Scientist: This site mixes greasy side chains with acidic and basic ones, so a binder has to cover hydrocarbon without stranding a charge. The target is a probable nicotinate-nucleotide adenylyltransferase from Lachnospiraceae, and the binder is a nanobody.

The target sequence is: MKKIGILGGTFDPIHFGHLILAQEAKDICNLDEVWFMPAKTPPHKLGKKVSDFSLRKDMINLAIREHKGFYFSDFENTLEGNSYTFNTLEKLQDKYYNDKFYFIMGADSFYEIETWKNPDIILKVVELIVASRDYSNENLTLKNHYEYLKSKYKIRGIHFLDTMDIDISSTRIRELLISGGDIKRYVPEDVCRYIREKRIYA

The starting nanobody, numbered sequentially rather than by an antibody scheme, is: QVQLVESGGGLVRTGGSLRLSCAASGSISKYPYVKWYRQAPGLQREWIATIYKKFPNYYASSVEGRFTGSRENEETVYLYLNNLEPEDTAVYYCEVFDYKTKERYWGQGTQVTVSS

A model of the two together, with the target as the first chain:
């Protein structure tokens, strides 16, 4: 039995914020692996806001290759149609029935989990790892929301992290690149080179 | 049980520099990160830096460019405070998280006082 964390997102691009969150989740929750599972790219969008899946896959693989226990997963991308998180996690658990899955999310998503499709399934099927940017000020509010959810749903487990002192976002990285700025402090060197060579955000 | 000791504080003039040290019982090198906080009189603790083992260091905007963290050996993590201003006057604390005990540890702090 493996304990596996699922870190979802667009990863456009992947950055140190993702890697730090994954490593802290792995260490604090004693995970064996963390899977970076990029969101599906919609087939047709007005304007090209999201890089092709293959480019995001390459960037993820470059970023994680020197991190023990980090893996890329295209599982959600292999599912037919639009994928909701509950369906992805349920099918993942069915396929890997001997493993235990933990879904990694931010505090904002945790407060709004009932706006997701079938939050009861998510809460029952996996444990949650909830990261807060300001845990020392939010721990009571997080505990209150947990007690609310616990009174309403069957919850497999919830873990809280204080990992998000750092404000790194893919949107700001893309904006910085457009303005000609340097992203070395936010993105692994191999990913920086790949972005430059492929001219992804230029 | 982890014991942390901050040191290197003192009185300096505006524009001066100090080097703070964070040492742990046993070895500091086993912790994946060391966080630095400061607390000025009457204020809440303010996060100022995170010094990672495997990632770049990150700093609060109030100190970015002036403070630099370093892991120069397995025993001590340093925080170099440059171009100090009176607003930097505070007690400085380092913090680690021990993933085996699942507890946070910090020391008694070291006083930094910046005079005009």
């Amino acid at each position: 039995m493996k304990k596996i964390g699922i870190l979802g997102g667009t990863f456009d691009p992947i950055h140190f914020g993702h890697l730090i969150l994954a490593q802290e989740a792995k260490d604090i929750c004693n995970l064996d692996e963390v899977w970076f599972m990029p969101a599906k790219t919609p087939p047709h969008k007005l304007g090209k806001k999201v890089s092709d899946f293959s480019l995001r896959k390459d960037m993820i693989n470059l970023a994680i290759r020197e991190h023990k226990g980090f893996y890329f997963s295209d599982f959600e991308n292999t599912l037919e149609g639009n994928s909701y998180t509950f369906n992805t996690l349920e099918k993942l658990q069915d396929k890997y029935y001997n493993d235990k899955f933990y879904f990694i999310m931010g505090a904002d998503s945790f407060y709004e989990i009932e706006t997701w499709k079938n939050p009861d399934i998510i809460l029952k099927v996996v444990e949650l790892i909830v990261a807060s940017r300001d845990y020392s000020n939010e721990n009571l509010t997080l505990k209150n929301h947990y007690e609310y959810l616990k009174s309403k749903y069957k919850i497999r487990g919830i873990h809280f992290l204080d990992t998000m002192d750092i404000d790194i976002s893919s949107t700001r990285i893309r904006e910085l690149l457009i303005s000609g700025g340097d992203i070395k402090r936010y993105v692994p060197e191999d990913v920086c080179r790949y972005i430059r060579e492929k001219r992804i955000y230029a | 049980q982890v014991q942390l000791v901050e040191s290197g504080g003192g009185l300096v003039r505006t524009g001066g520099s100090l080097r703070l040290s964070c040492a742990a019982s046993g070895s500091i090198s086993k912790y994946p990160y060391v966080k630095w906080y400061r607390q000025a009189p009457g204020l809440q603790r303010e996060w100022i830096a995170t010094i990672y083992k495997k990632f770049p260091n990150y700093y609060a905007s109030s100190v970015e460019g002036r403070f630099t963290g370093s892991r120069e050996n397995e025993e001590t993590v340093y925080l170099y405070l440059n171009n100090l201003e009176p607003e930097d006057t505070a007690v400085y604390y380092c913090e680690v998280f021990d993933y085996k005990t699942k507890e946070r540890y910090w020391g008694q702090g070291t006083q930094v006082t910046v005079s005009s």

Colleague: Every structure and outcome here is computed, and none reflects a measured affinity. In the starting model, the binder's CDR2 lies against the target's Phe16, Ile20, Ile166 and Ile168, while CDR1 and CDR3 meet Glu24, Ile28, Asp162 and Asp165.

Scientist: The first round changes the binder's Tyr99 to Val, in CDR3. What happens?

Colleague: It comes out about level in the prediction, so the starting design remains the current lead. Tyr99 only grazes the target's Asp27, whereas valine rests against it. That closer fit brings no evident benefit.

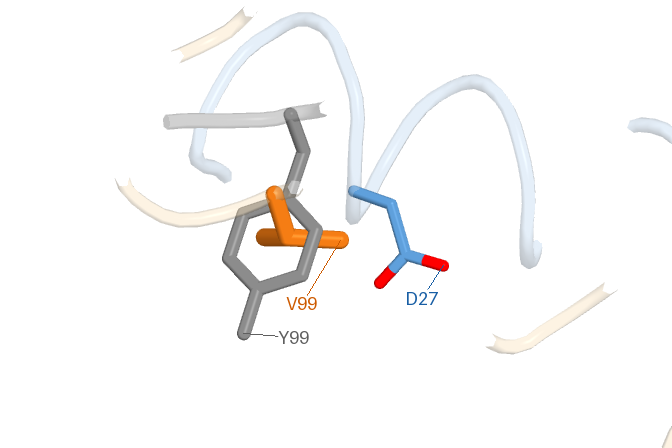
Tyr99 to Val beside Asp27, with the old side chain gray, the new one orange and target residues blue. In every panel, a dashed line is a polar contact in that particular model; some don't hold up in repeat predictions, and the text doesn't count them.

Scientist: What about Tyr59 to Arg, in CDR2?

Colleague: That comes out behind in the prediction. The tyrosine has no lasting contact with the target, but arginine brings a positive charge near the target's Arg185. Repulsion is the likely cost.

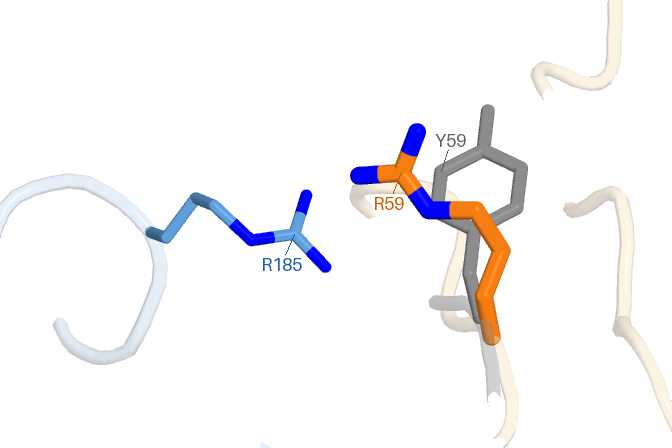
Tyr59 to Arg, with the target's Arg185.

Scientist: And its neighbor, Tyr58 to Asn?

Colleague: The prediction puts it far behind. Tyr58 lies against the target's Ile166 and Ile168 and hydrogen-bonds to the backbone of Arg185. With asparagine, no reliable binding arrangement emerges. A small polar amide probably cannot replace a ring on those hydrophobic side chains.

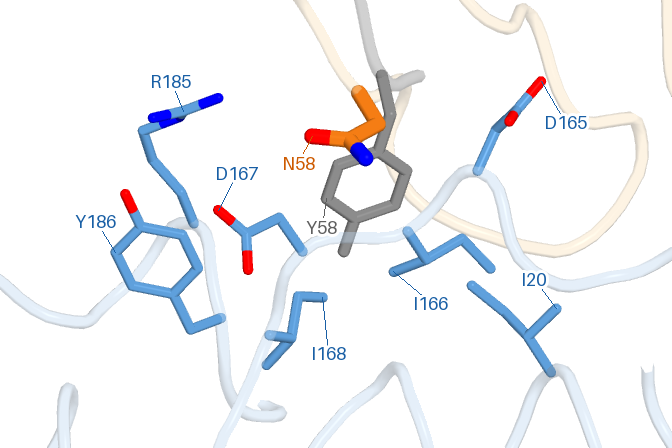
Tyr58 to Asn, with target residues including Ile166, Ile168 and Arg185.

Scientist: How does Pro56 to Asp, also in CDR2, fare?

Colleague: It too comes out far behind, and the model cannot place the binder with confidence. Pro56 sits against the target's Phe16. Aspartate may put a charge on a nonpolar surface, and losing proline's rigidity could also loosen the loop.

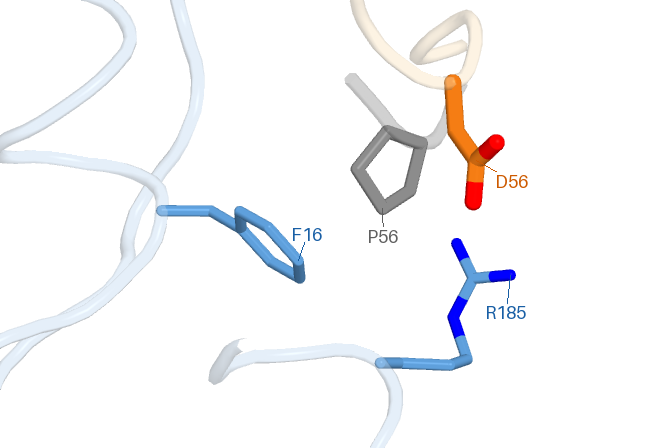
Pro56 to Asp, with the target's Phe16 and Arg185.

Scientist: Suppose we change Tyr58 to Val?

Colleague: It falls far behind in the prediction, again without a dependable placement. Valine is hydrophobic, but it is short and branched, and presumably cannot span the target's Ile166 and Ile168 as the ring does.

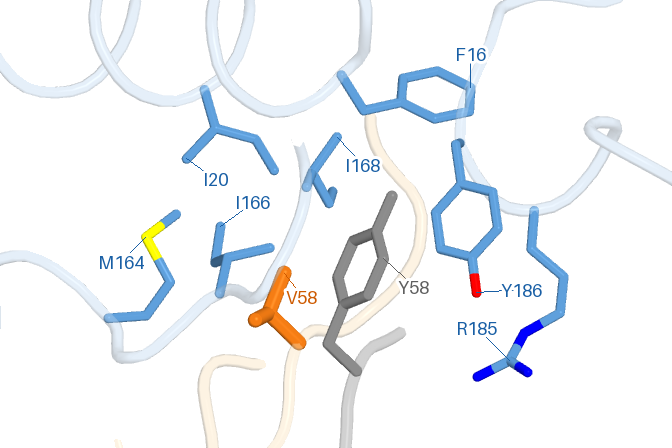
Tyr58 to Val, with target residues including Phe16, Ile166 and Ile168.

Scientist: What does Lys54 to Thr do, in the same loop?

Colleague: It comes out behind. Lys54 just brushes the target's Gln23, and threonine makes no persistent contact. So small a difference in contacts doesn't really explain the result.

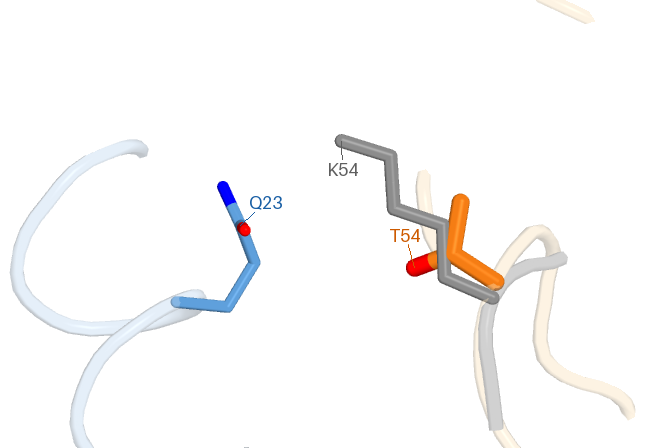
Lys54 to Thr, with the target's Gln23.

Scientist: Next door, Phe55 to Ile?

Colleague: That trails by a wide margin in the prediction. Phe55 nestles among the target's Phe16, Leu19, Ile20, Gln23 and His67, while the isoleucine variant finds no convincing fit. This patch seems to need a broad, flat side chain as well as hydrophobicity.

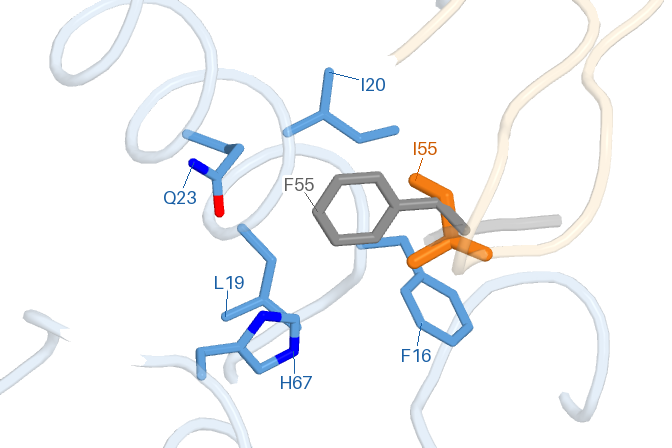
Phe55 to Ile, laid onto the earlier design's pose, with the target's Phe16, Leu19, Ile20, Gln23 and His67.

Scientist: This round pairs Tyr58 to Ile with Arg104 to Lys, in CDR3. How do they do?

Colleague: Together they come out far behind. Ile58 keeps the target's Ile166 and picks up Met164, but loses Ile168 and the hydrogen bond to Arg185. Lys104 preserves the salt bridge to the target's Asp162 and adds contact with Tyr135 and Ser136. Elsewhere, the binder's Tyr52 reaches Met164, and its Lys35 loses a salt bridge to Asp165. Removing the ring is a plausible cause, given the earlier rounds, but the two changes aren't separated.

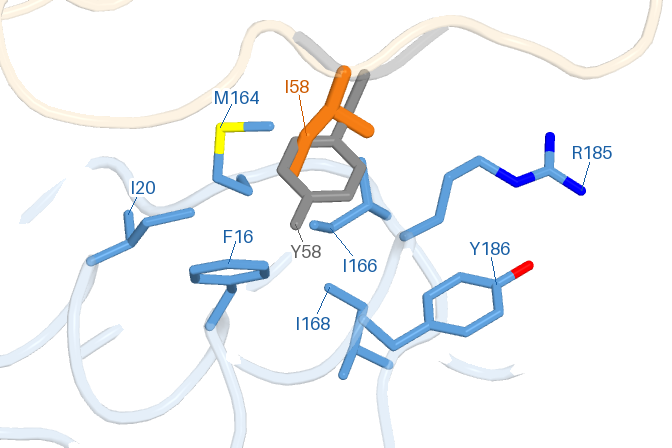
Tyr58 to Ile, with target residues including Met164, Ile166 and Ile168.

Scientist: And Tyr58 to Phe?

Colleague: That comes out ahead in the prediction and becomes the current lead. Phenylalanine keeps the target's Ile166 and Ile168 and adds Phe16. The hydrogen bond to Arg185 goes, as does the packing of the binder's Tyr33 against Glu24. The ring therefore appears to be what matters, and it may settle into this hydrophobic patch better without a hydroxyl.

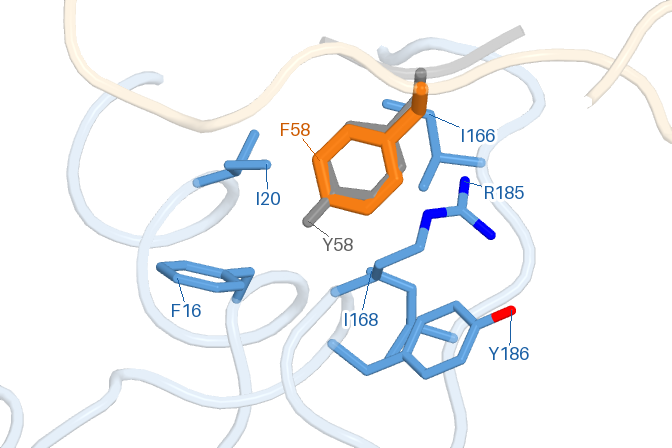
Tyr58 to Phe, with target residues including Phe16, Ile166 and Ile168.

Scientist: From that design, what about Phe58 to Thr?

Colleague: The prediction leaves it far behind the current lead. Where the ring covers the target's Phe16, Ile166 and Ile168, threonine scarcely reaches Ile168. The binder's Tyr33 gains contact with Met164, but that seems little compensation for the uncovered surface.

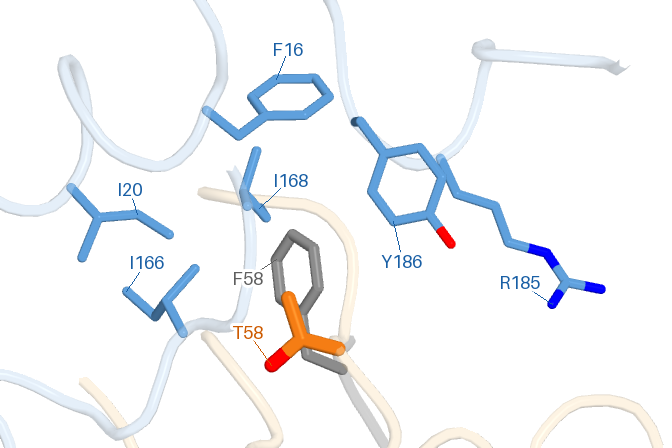
Phe58 to Thr, with target residues including Phe16, Ile166 and Ile168.

Scientist: Over in CDR1, how about Tyr33 to Arg?

Colleague: It comes out ahead and is carried forward alongside Phe58. In the design it replaces, Tyr33 only skims the target's Glu24 and Asp162. Arginine forms a salt bridge with Glu24 and a hydrogen bond to the backbone of Asp162, so a long, positive donor seems well matched to this acidic spot. The binder's CDR3 also gains contacts: Tyr99 packs against Glu24 and hydrogen-bonds to it, and Lys102 leans on Ile28.

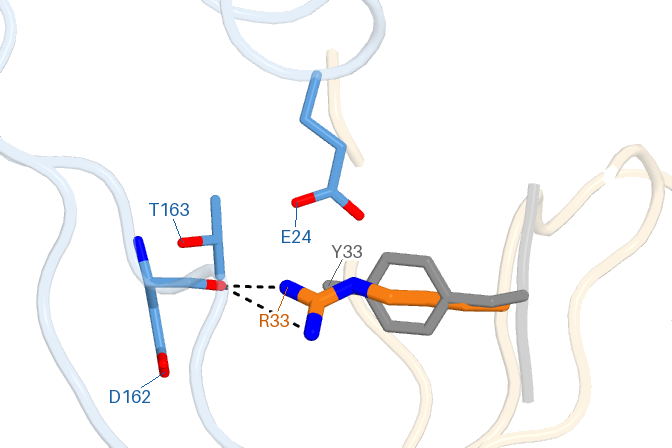
Tyr33 to Arg, with the target's Glu24, Asp162 and Thr163.

Scientist: What comes of Thr50 to Asn, in CDR2, together with Tyr99 to Phe?

Colleague: The pair moves ahead in the prediction, and both join the current lead. Asn50, like the threonine, hardly meets the target's Asp165. Phe99 still lies along Glu24, Asp27 and Ile28, but gives up the hydrogen bond to Glu24. These contacts don't account for the gain, and neither change can be credited alone.

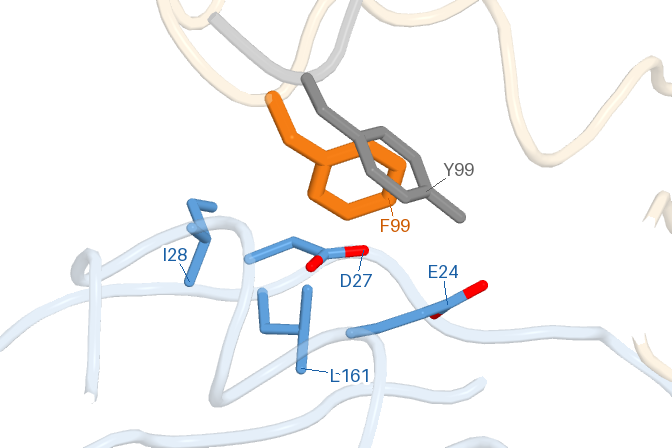
Tyr99 to Phe, with the target's Glu24, Asp27, Ile28 and Leu161.

Scientist: And Lys35 to Asn, in CDR1?

Colleague: That comes out behind. In the current lead, Lys35 forms its salt bridge with the target's Asp162. Asparagine loses it and lies against Met164, as do the binder's Arg33 and Asn50. The binder's Phe97 also meets Asp162, its Trp47 leaves Asp165, and its Glu95 no longer sits near Asp162's like charge. The lost charge pairing probably outweighs what this rearrangement offers.

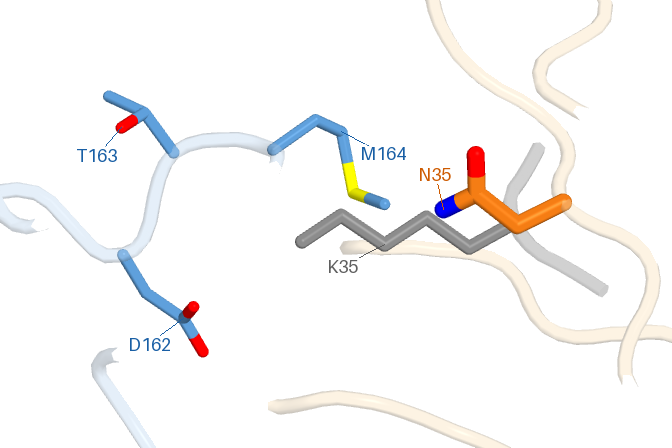
Lys35 to Asn, with the target's Asp162, Thr163 and Met164.

Scientist: What does the prediction make of Phe55 to Asn?

Colleague: It lands far behind, with no trustworthy placement on the target. The current lead's Phe55 covers the target's Leu19, Ile20, Gln23 and His67. Asparagine is smaller and polar, so it likely fills that space poorly.

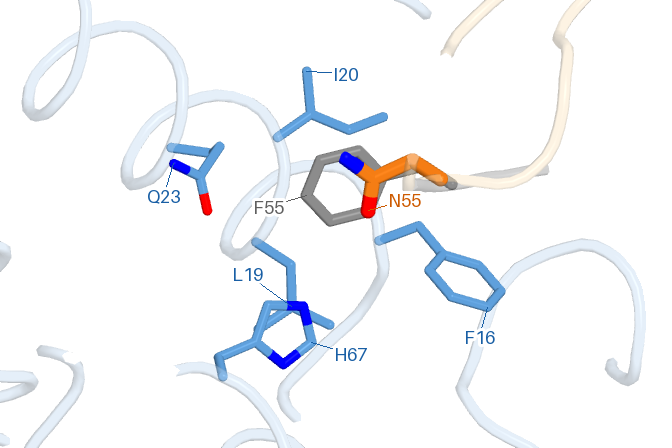
Phe55 to Asn, with the target's Phe16, Leu19, Ile20, Gln23 and His67.

Scientist: And Phe55 to Trp?

Colleague: It comes out roughly even, so the current lead keeps phenylalanine. Tryptophan covers the same target residues plus Phe16. The binder's Lys54 gains hydrogen bonds to Gln23 and His67, while its Arg33 loses the one to Asp162's backbone. A larger aromatic ring seems to be tolerated, without a net advantage.

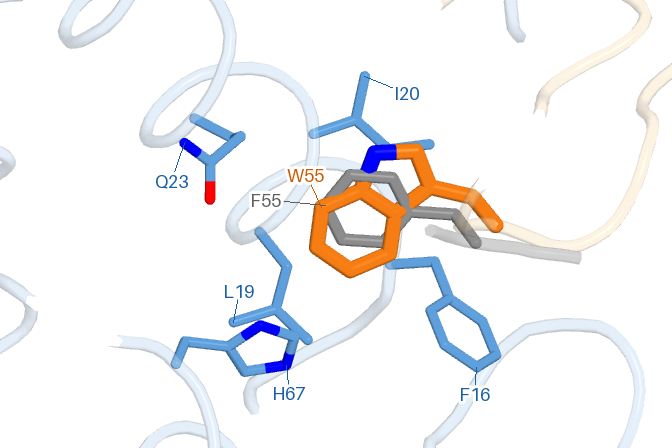
Phe55 to Trp, with the target's Phe16, Leu19, Ile20, Gln23 and His67.

Scientist: What about Phe58 to Pro?

Colleague: The prediction has it far behind. Phe58 by now contacts the target's Phe16, Ile20, Ile166 and Ile168, and proline retains only Ile166. New hydrogen bonds from the binder's Tyr52 to Glu24 and its Lys102 to the backbone of Ile28 apparently cannot make up for the aromatic ring. Proline may also strain the binder's backbone.

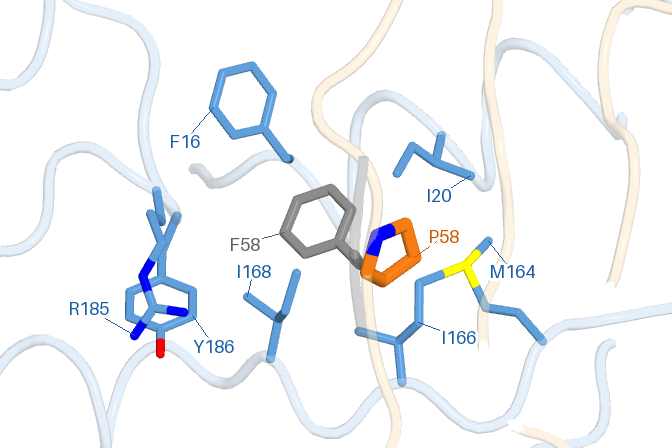
Phe58 to Pro, with target residues including Phe16, Ile20, Ile166 and Ile168.

Scientist: Which design is best overall?

Colleague: The one carrying Tyr33 to Arg, Thr50 to Asn, Tyr58 to Phe and Tyr99 to Phe. It comes out far ahead of the start in the prediction, with a confidently modelled interface, though whether it really binds is unknown.

Its sequence is: QVQLVESGGGLVRTGGSLRLSCAASGSISKYPRVKWYRQAPGLQREWIANIYKKFPNFYASSVEGRFTGSRENEETVYLYLNNLEPEDTAVYYCEVFDFKTKERYWGQGTQVTVSS

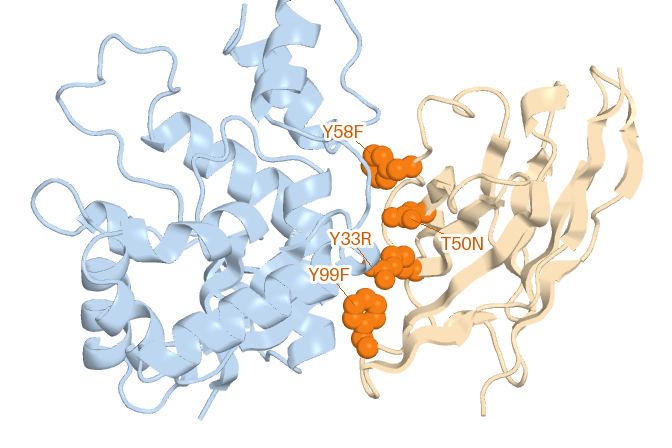
The whole final complex, with the target pale blue, the binder pale orange and side chains that differ from the start as orange spheres.

Scientist: So what does this target want from a binder?

Colleague: The predictions favor two aromatic anchors in the binder's CDR2. Position 55 takes Phe or Trp against the target's Leu19, Ile20, Gln23 and His67. Position 58 does best as Phe, against Phe16, Ile20, Ile166 and Ile168. Between them, the binder's Pro56 rests on Phe16.

They also favor positive side chains facing the target's acids: the binder's Arg33 at Glu24, and its Lys35 and Arg104 at Asp162. The binder's Phe97 and Phe99 cover Ile28, and its Glu64 pairs with Arg185, though their individual contributions are unresolved.

The things to avoid, by these predictions, are smaller nonaromatic side chains at binder positions 55 and 58, aspartate at 56, trading away Lys35 or Lys54, and a positive charge at 59 beside the target's Arg185.